Q: What surface does the binder cover on this ABM domain-containing protein from Pacificibacter?
Target: MKNIQIVETVTFRSFAGGNPQAVAQASNAMTPFLVRQTGFISRRLPVGDDGIWLDHVQWANMDAAQAAAKAISSAPKAETLLALIDIQSATMRHDTLINAQAT
Starting binder: MDDDDDDDDDDDDNLQFLEIMADLLIKHIARNVRKFKRALDRGSSPKVLEFYAKRIKYLIIQLIKVLRKIKNFFN

The two are predicted to dock like this:
Amino acid sequence: MKNIQIVETVTFRSFAGGNPQAVAQASNAMTPFLVRQTGFISRRLPVGDDGIWLDHVQWANMDAAQAAAKAISSAPKAETLLALIDIQSATMRHDTLINAQAT
Amino acid sequence: MDDDDDDDDDDDDNLQFLEIMADLLIKHIARNVRKFKRALDRGSSPKVLEFYAKRIKYLIIQLIKVLRKIKNFFN
Repeated sequence: MKNIQIVETVTFRSFAGGNPQAVAQASNAMTPFLVRQTGFISRRLPVGDDGIWLDHVQWANMDAAQAAAKAISSAPKAETLLALIDIQSATMRHDTLINAQAT
Repeated sequence: MDDDDDDDDDDDDNLQFLEIMADLLIKHIARNVRKFKRALDRGSSPKVLEFYAKRIKYLIIQLIKVLRKIKNFFN
């Protein structure tokens, strides 16, 4: 059985005039939850000049991504980040990781 | 021969995201309702009670928006 690594990407805007530092802080508060999830590999959260945030998480397989999605609703720190996200703007996708290079 | 699975996969991811958000909102509403009840039982100040009531209202409004998007997904 092969483990196919998955990239989970969520794009979103913060609410109007959103403080980028507040989003970054709320995102950092999720780190202890994320690193304890089985199959978590990496997370990056860039923001574009257009104000679109891209939450990029690498998982060992789709089962790991799905388990984390079920567990996140019980993570107390998720409420702070949820309050900053414009849910109407948000989309999610999962992609097969074909190649990754890191230093 | 014509395979639109990629479009269906994007639709599945978007629906999955909305379902995750709804579950998150429902659980945080329940958490804040329990905190409100505990504050009532303790005789907490009106300001403490108002804080939780406003938070619950905010979360319910967000849940309604998510549920509407889920409904529209099937229309």

A: It covers a helical stretch of the target, roughly A69 to Q88, and the neighbouring strand around M92. The binder's first helix runs across both, while its second meets target E79, A83 and Q88. All structures and outcomes here are computed, not measured.

Q: Quick check on binder mutations R31K and R55K together: predicted gain, loss or wash?

A: A wash. On the first helix, R31 only grazes target P76, whereas K31 forms a salt bridge with target E79. On the second, K55 keeps the bridge R55 makes to E79. Both positions stay positive, which may explain the tie. The starting binder remains the working design.

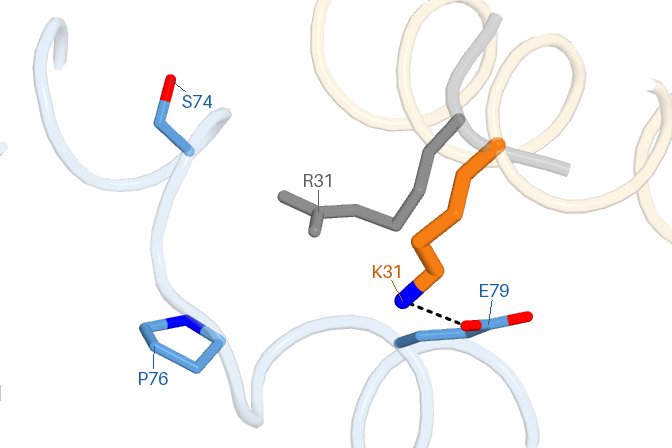
R31K near target S74, P76 and E79, with the old side chain gray, the new one orange and target residues blue. Each close-up shows one of several predicted models, with close polar atoms joined by dashes; the text counts only contacts that most of the models share.

Q: Does L24W tend to improve or spoil predicted binding?

A: It seems to do neither. L24, in the first helix, rests against target S73, A78 and L82. Tryptophan keeps these and reaches target I72, while binder M21 picks up target I87. The extra bulk fits without evident benefit, so leucine stays.

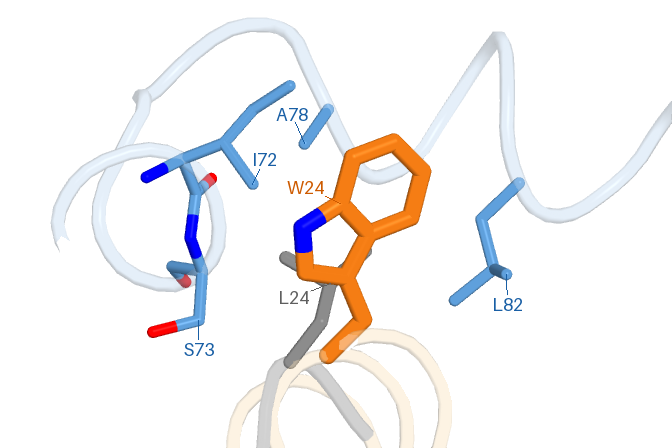
L24W with target I72, S73, A78 and L82.

Q: With D10R, would you expect a stronger or weaker binder?

A: Stronger, as modelled. D10, early in the first helix, has no lasting contact with the target. Arginine forms a salt bridge with target D95, hydrogen-bonds to the backbone of target H94 and lies along target R93. Its long reach seems to outweigh the nearby like charge. This variant becomes the working design.

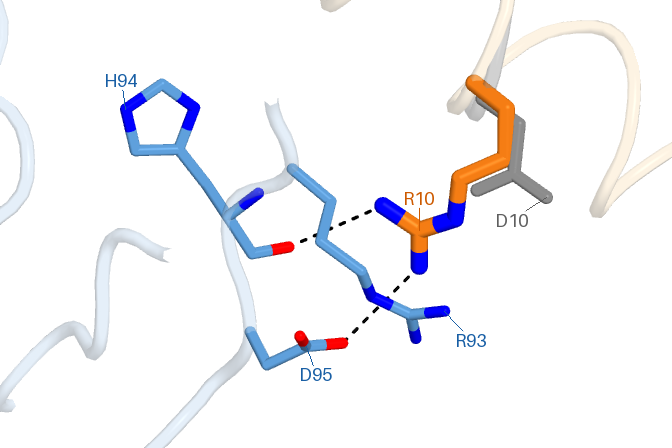
D10R with target R93, H94 and D95.

Q: Is K69R a predicted gain, loss or wash?

A: A wash. K69, on the second helix, hydrogen-bonds to target Q88 and its backbone. Arginine leans on Q88 and bonds to the backbone of target I87 and A90 instead, while binder Y58 engages target A83. It looks like an even trade, and lysine stays.

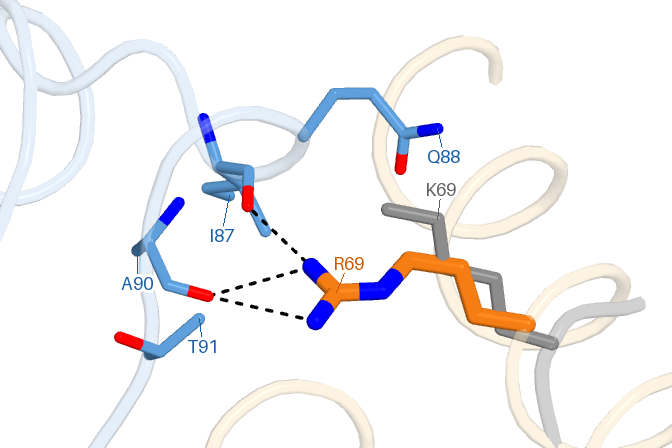
K69R with target I87, Q88, A90 and T91.

Q: Does I20R help or hurt in the predictions?

A: It hurts. I20, in the first helix, sits against target A69. Arginine merely brushes target Q66, A69 and K70, and binder K69 loses a hydrogen bond to target Q88. A long, charged side chain is probably a poor match for a small nonpolar spot beside a lysine. I20 is retained.

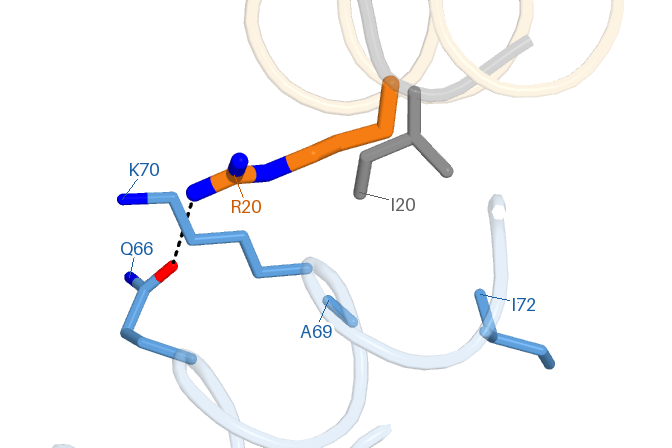
I20R with target Q66, A69, K70 and I72.

Q: Would K27G with K69L bind more strongly or more weakly?

A: More weakly, by prediction. Glycine gives up the hydrogen bonds from K27 to target S73 and S74, and may loosen the first helix. L69 still touches target Q88 but cannot hydrogen-bond through its side chain. Binder V66 gains target I87, but binder D23 loses target S73, and R10 its bond to target H94. Either mutation could be responsible, and neither is kept.

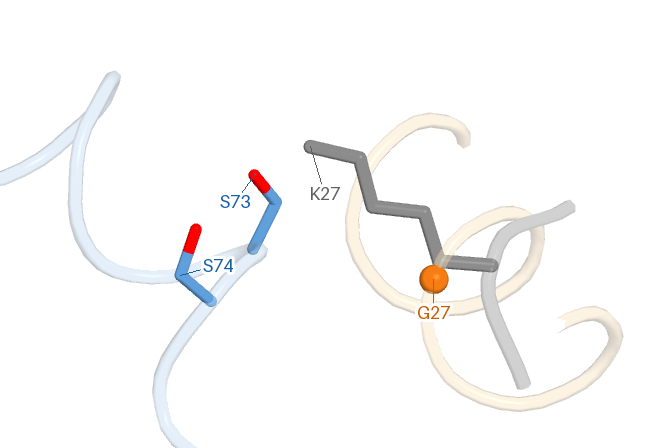
K27G with target S73 and S74.

Q: R10E plus K65H: what is the predicted result?

A: A loss. Glutamate at binder position 10 loses the arginine's hold on target R93, H94 and D95. On the second helix, H65 touches target Q88 as K65 does, though binder K69 loses a hydrogen bond there. Since the original aspartate also finds no partner, R10E is the likelier cause, but it isn't tested alone. The working design stands.

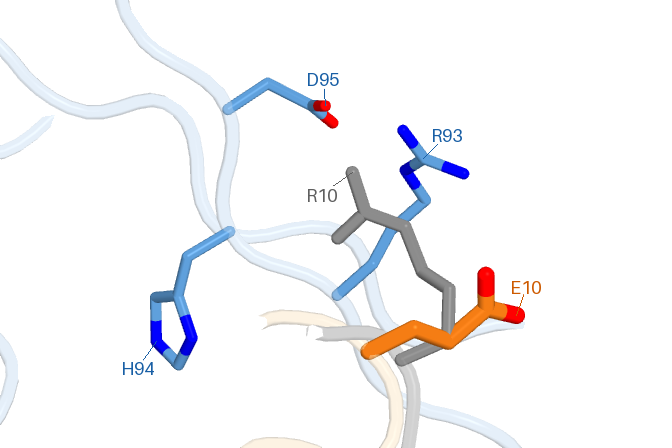
R10E with target R93, H94 and D95.

Q: Is R31M expected to improve or spoil binding?

A: Neither. R31 only skims target P76 and E79, and methionine just skims E79. Binder F17 adds a contact with target T91. Position 31 seems peripheral enough to do without its charge, and arginine stays.

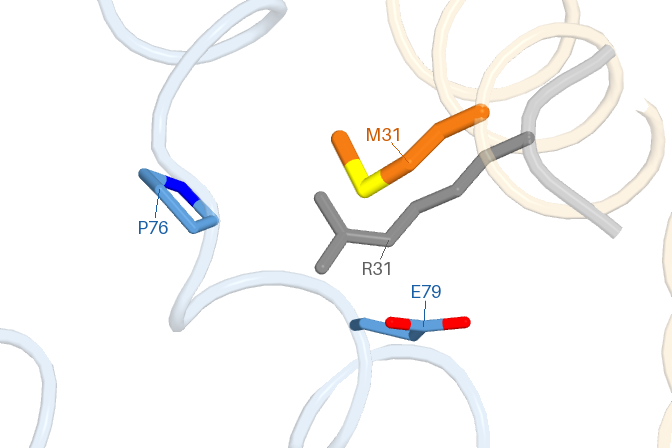
R31M with target P76 and E79.

Q: With L25F, is the modelled binder stronger or weaker?

A: Comparable to before. Either side chain reaches from the first helix to target L82 and I87. Binder F17, L24 and Y58 gain contacts, while K27 and K69 lose hydrogen bonds. This greasy patch apparently accepts both sizes, and L25 remains.

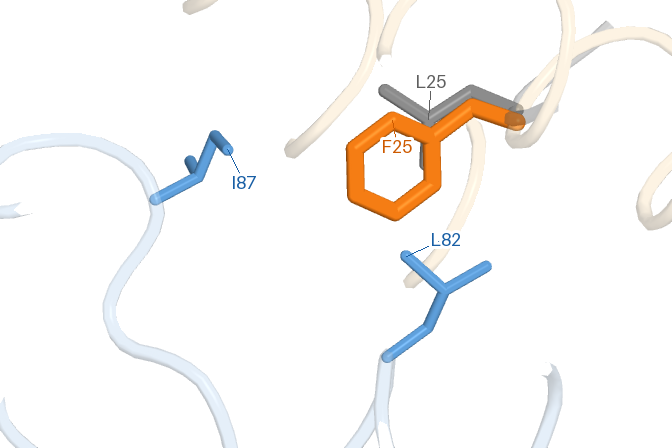
L25F with target L82 and I87.

Q: F17A and L24F together: predicted gain, loss or wash?

A: A large loss. In the working design, F17 covers target V10, A90 and M92, and L24 covers target S73, A78 and L82. The variant cannot be placed reliably, so its contacts are unknown. Because position 24 tolerates tryptophan, removing the F17 ring is the more plausible cause, though that is an inference. Both mutations are dropped.

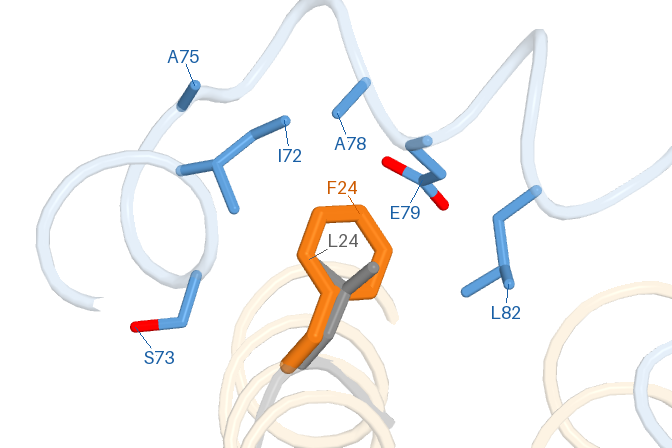
L24F with target I72, S73, A75, A78, E79 and L82.

Q: What does L59F do to predicted binding?

A: It improves it greatly. L59, on the second helix, makes no consistent contact, but phenylalanine reaches target E79, L82 and A83. The larger ring probably fills space that leucine leaves open. Binder Q16 also gains a hydrogen bond to target Q66, and F17 and L24 extend their packing, though K27 lets go of target S74. This is the new working design.

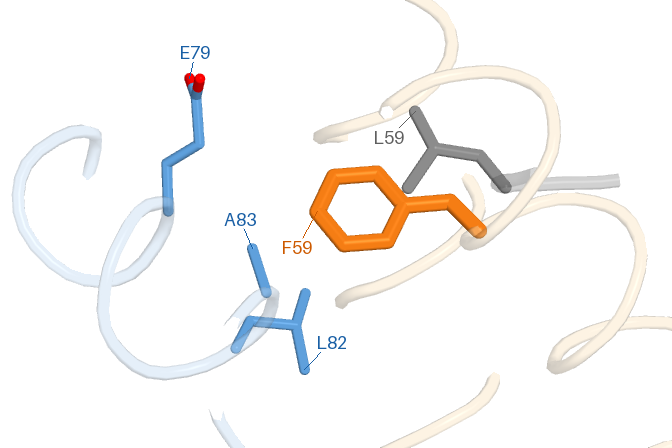
L59F with target E79, L82 and A83.

Q: If Q16M and F17N are made, is the binder expected to be stronger or weaker?

A: Much weaker. Q16 hydrogen-bonds to target Q66 and touches target M92, while F17 spans target V10, A90, T91 and M92. No trustworthy placement emerges for the variant. Methionine cannot replace that hydrogen bond, and asparagine is small and polar for a mostly nonpolar site. Suspicion again falls on losing F17, without isolating it. Neither is carried forward.

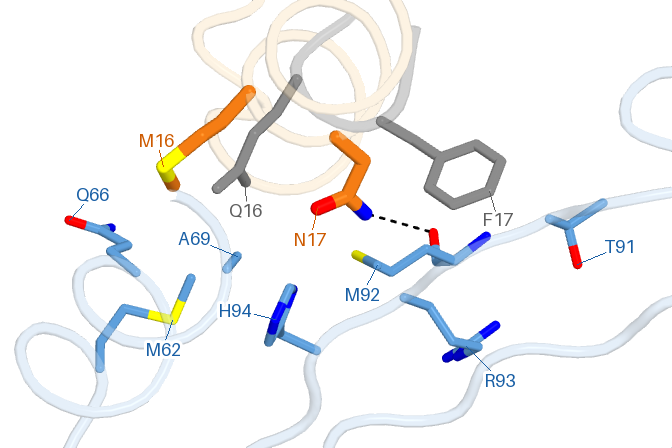
F17N and Q16M with target M62, Q66, A69, T91, M92, R93 and H94.

Q: How do K27F and Q62K fare together in the predictions?

A: They give a gain. Position 27 trades its hydrogen bond to target S73 for a ring lying on target S74 and P76. On the second helix, position 62 keeps touching target I87 but swaps a bond to target Q88 for bonds to the backbone of target L82 and I85. Proline suits an aromatic neighbour, and lysine suits exposed carbonyls, so either may contribute. Binder N14 also engages target T91 and M92, while D23 leaves target S73. Both mutations join the working design.

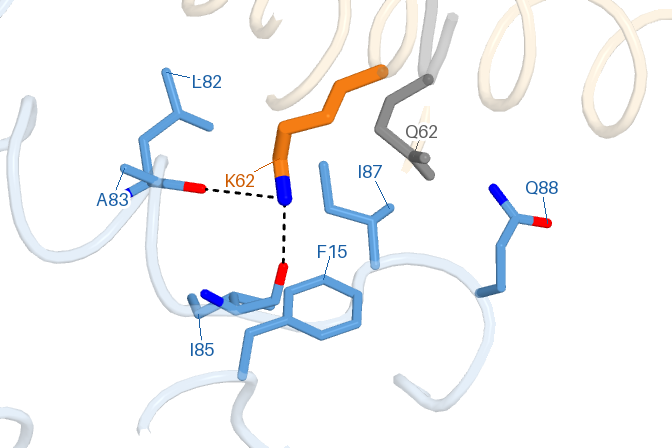
Q62K with target F15, L82, A83, I85, I87 and Q88.

Q: Does D3L tend to improve or spoil modelled binding?

A: Neither, it seems. Position 3 lies in the binder's acidic opening loop, where neither aspartate nor leucine settles against the target. Aspartate stays.

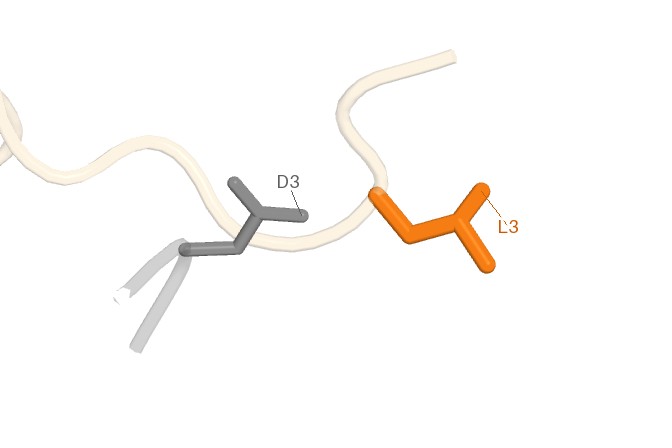
D3L, with the old binder laid onto the new pose and no target residue close enough to draw.

Q: Would you call H28R stronger or weaker, as computed?

A: Far weaker. H28, in the first helix, hydrogen-bonds to the backbone of target A75 and nestles against target P76, E79 and L82. Arginine keeps the bond and touches E79, but loses P76 and L82. Binder F27 also leaves P76, and binder N32 and Y58 lose hydrogen bonds to target E79 and A83. The compact ring's shape seems to matter more than a charge that complements E79. Histidine is kept.

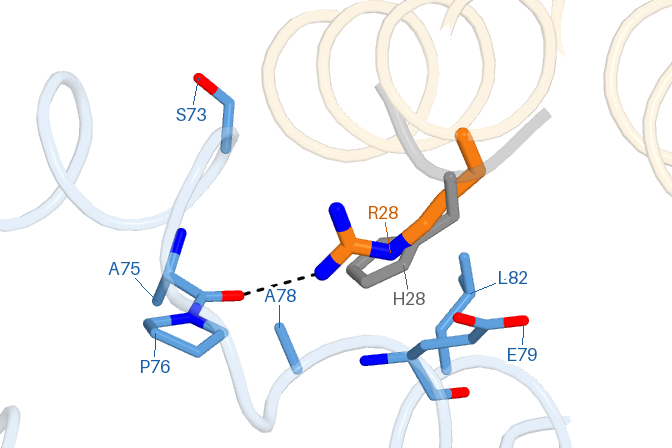
H28R with target S73, A75, P76, A78, E79 and L82.

Q: F17L with I20T: predicted gain, loss or wash?

A: A loss. L17 keeps target A90 and M92 and adds target T91, but no longer reaches target V10. T20 has only glancing contact with target A69, I72 and S73, where isoleucine sits firmly on A69. Both side chains shrink, so thinner nonpolar packing is a reasonable explanation, though their shares are unknown. The working design is unchanged.

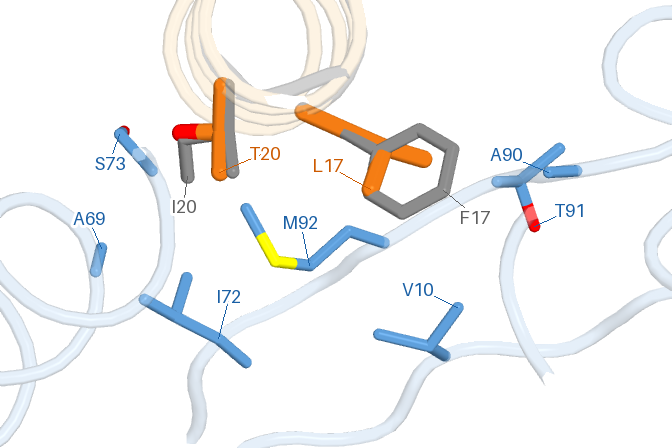
F17L and I20T with target V10, A69, I72, S73, A90, T91 and M92.

Q: Which design comes out best overall?

A: The one carrying D10R, K27F, L59F and Q62K. It is predicted to bind far better than the starting binder, with a confidently modelled interface.
Final binder: MDDDDDDDDRDDDNLQFLEIMADLLIFHIARNVRKFKRALDRGSSPKVLEFYAKRIKYFIIKLIKVLRKIKNFFN

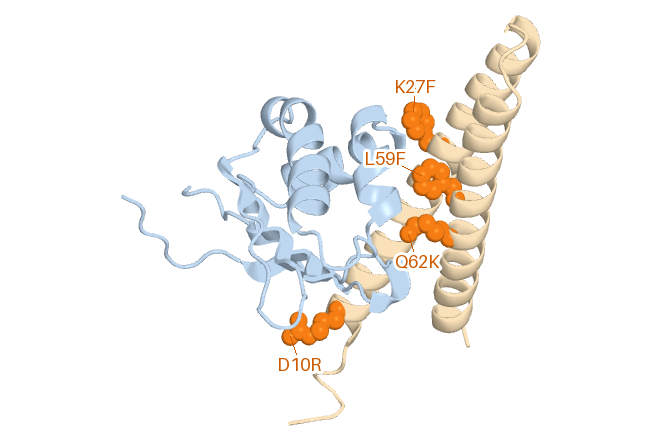
The whole final complex, with the target pale blue, the binder pale orange and side chains that differ from the start as orange spheres.

Q: So what does this target want from a binder?

A: The predictions favor a nonpolar core: F17 over target V10, A90 and M92, I20 on target A69, and L24, L25 and F59 around target L82. A ring at 59 gives the largest gain, while larger rings at 24 or 25 bring no clear benefit. Beside target P76, they favor a compact histidine at binder position 28.

Around that core, they favor arginine at binder position 10, although in the final model it keeps only its contact with target R93. F27 on target P76 and K62 at the backbone of target L82 and I85 are supported as a pair. Binder D13 bonds to target H94, and positive side chains suit binder positions 55 and 69. Positions 3 and 31 look permissive.

The predictions argue against arginine at 20 or 28. From paired mutations only, they also discourage shrinking F17 or I20, returning an acid to position 10, and stripping the polar side chains from 27 and 69 together.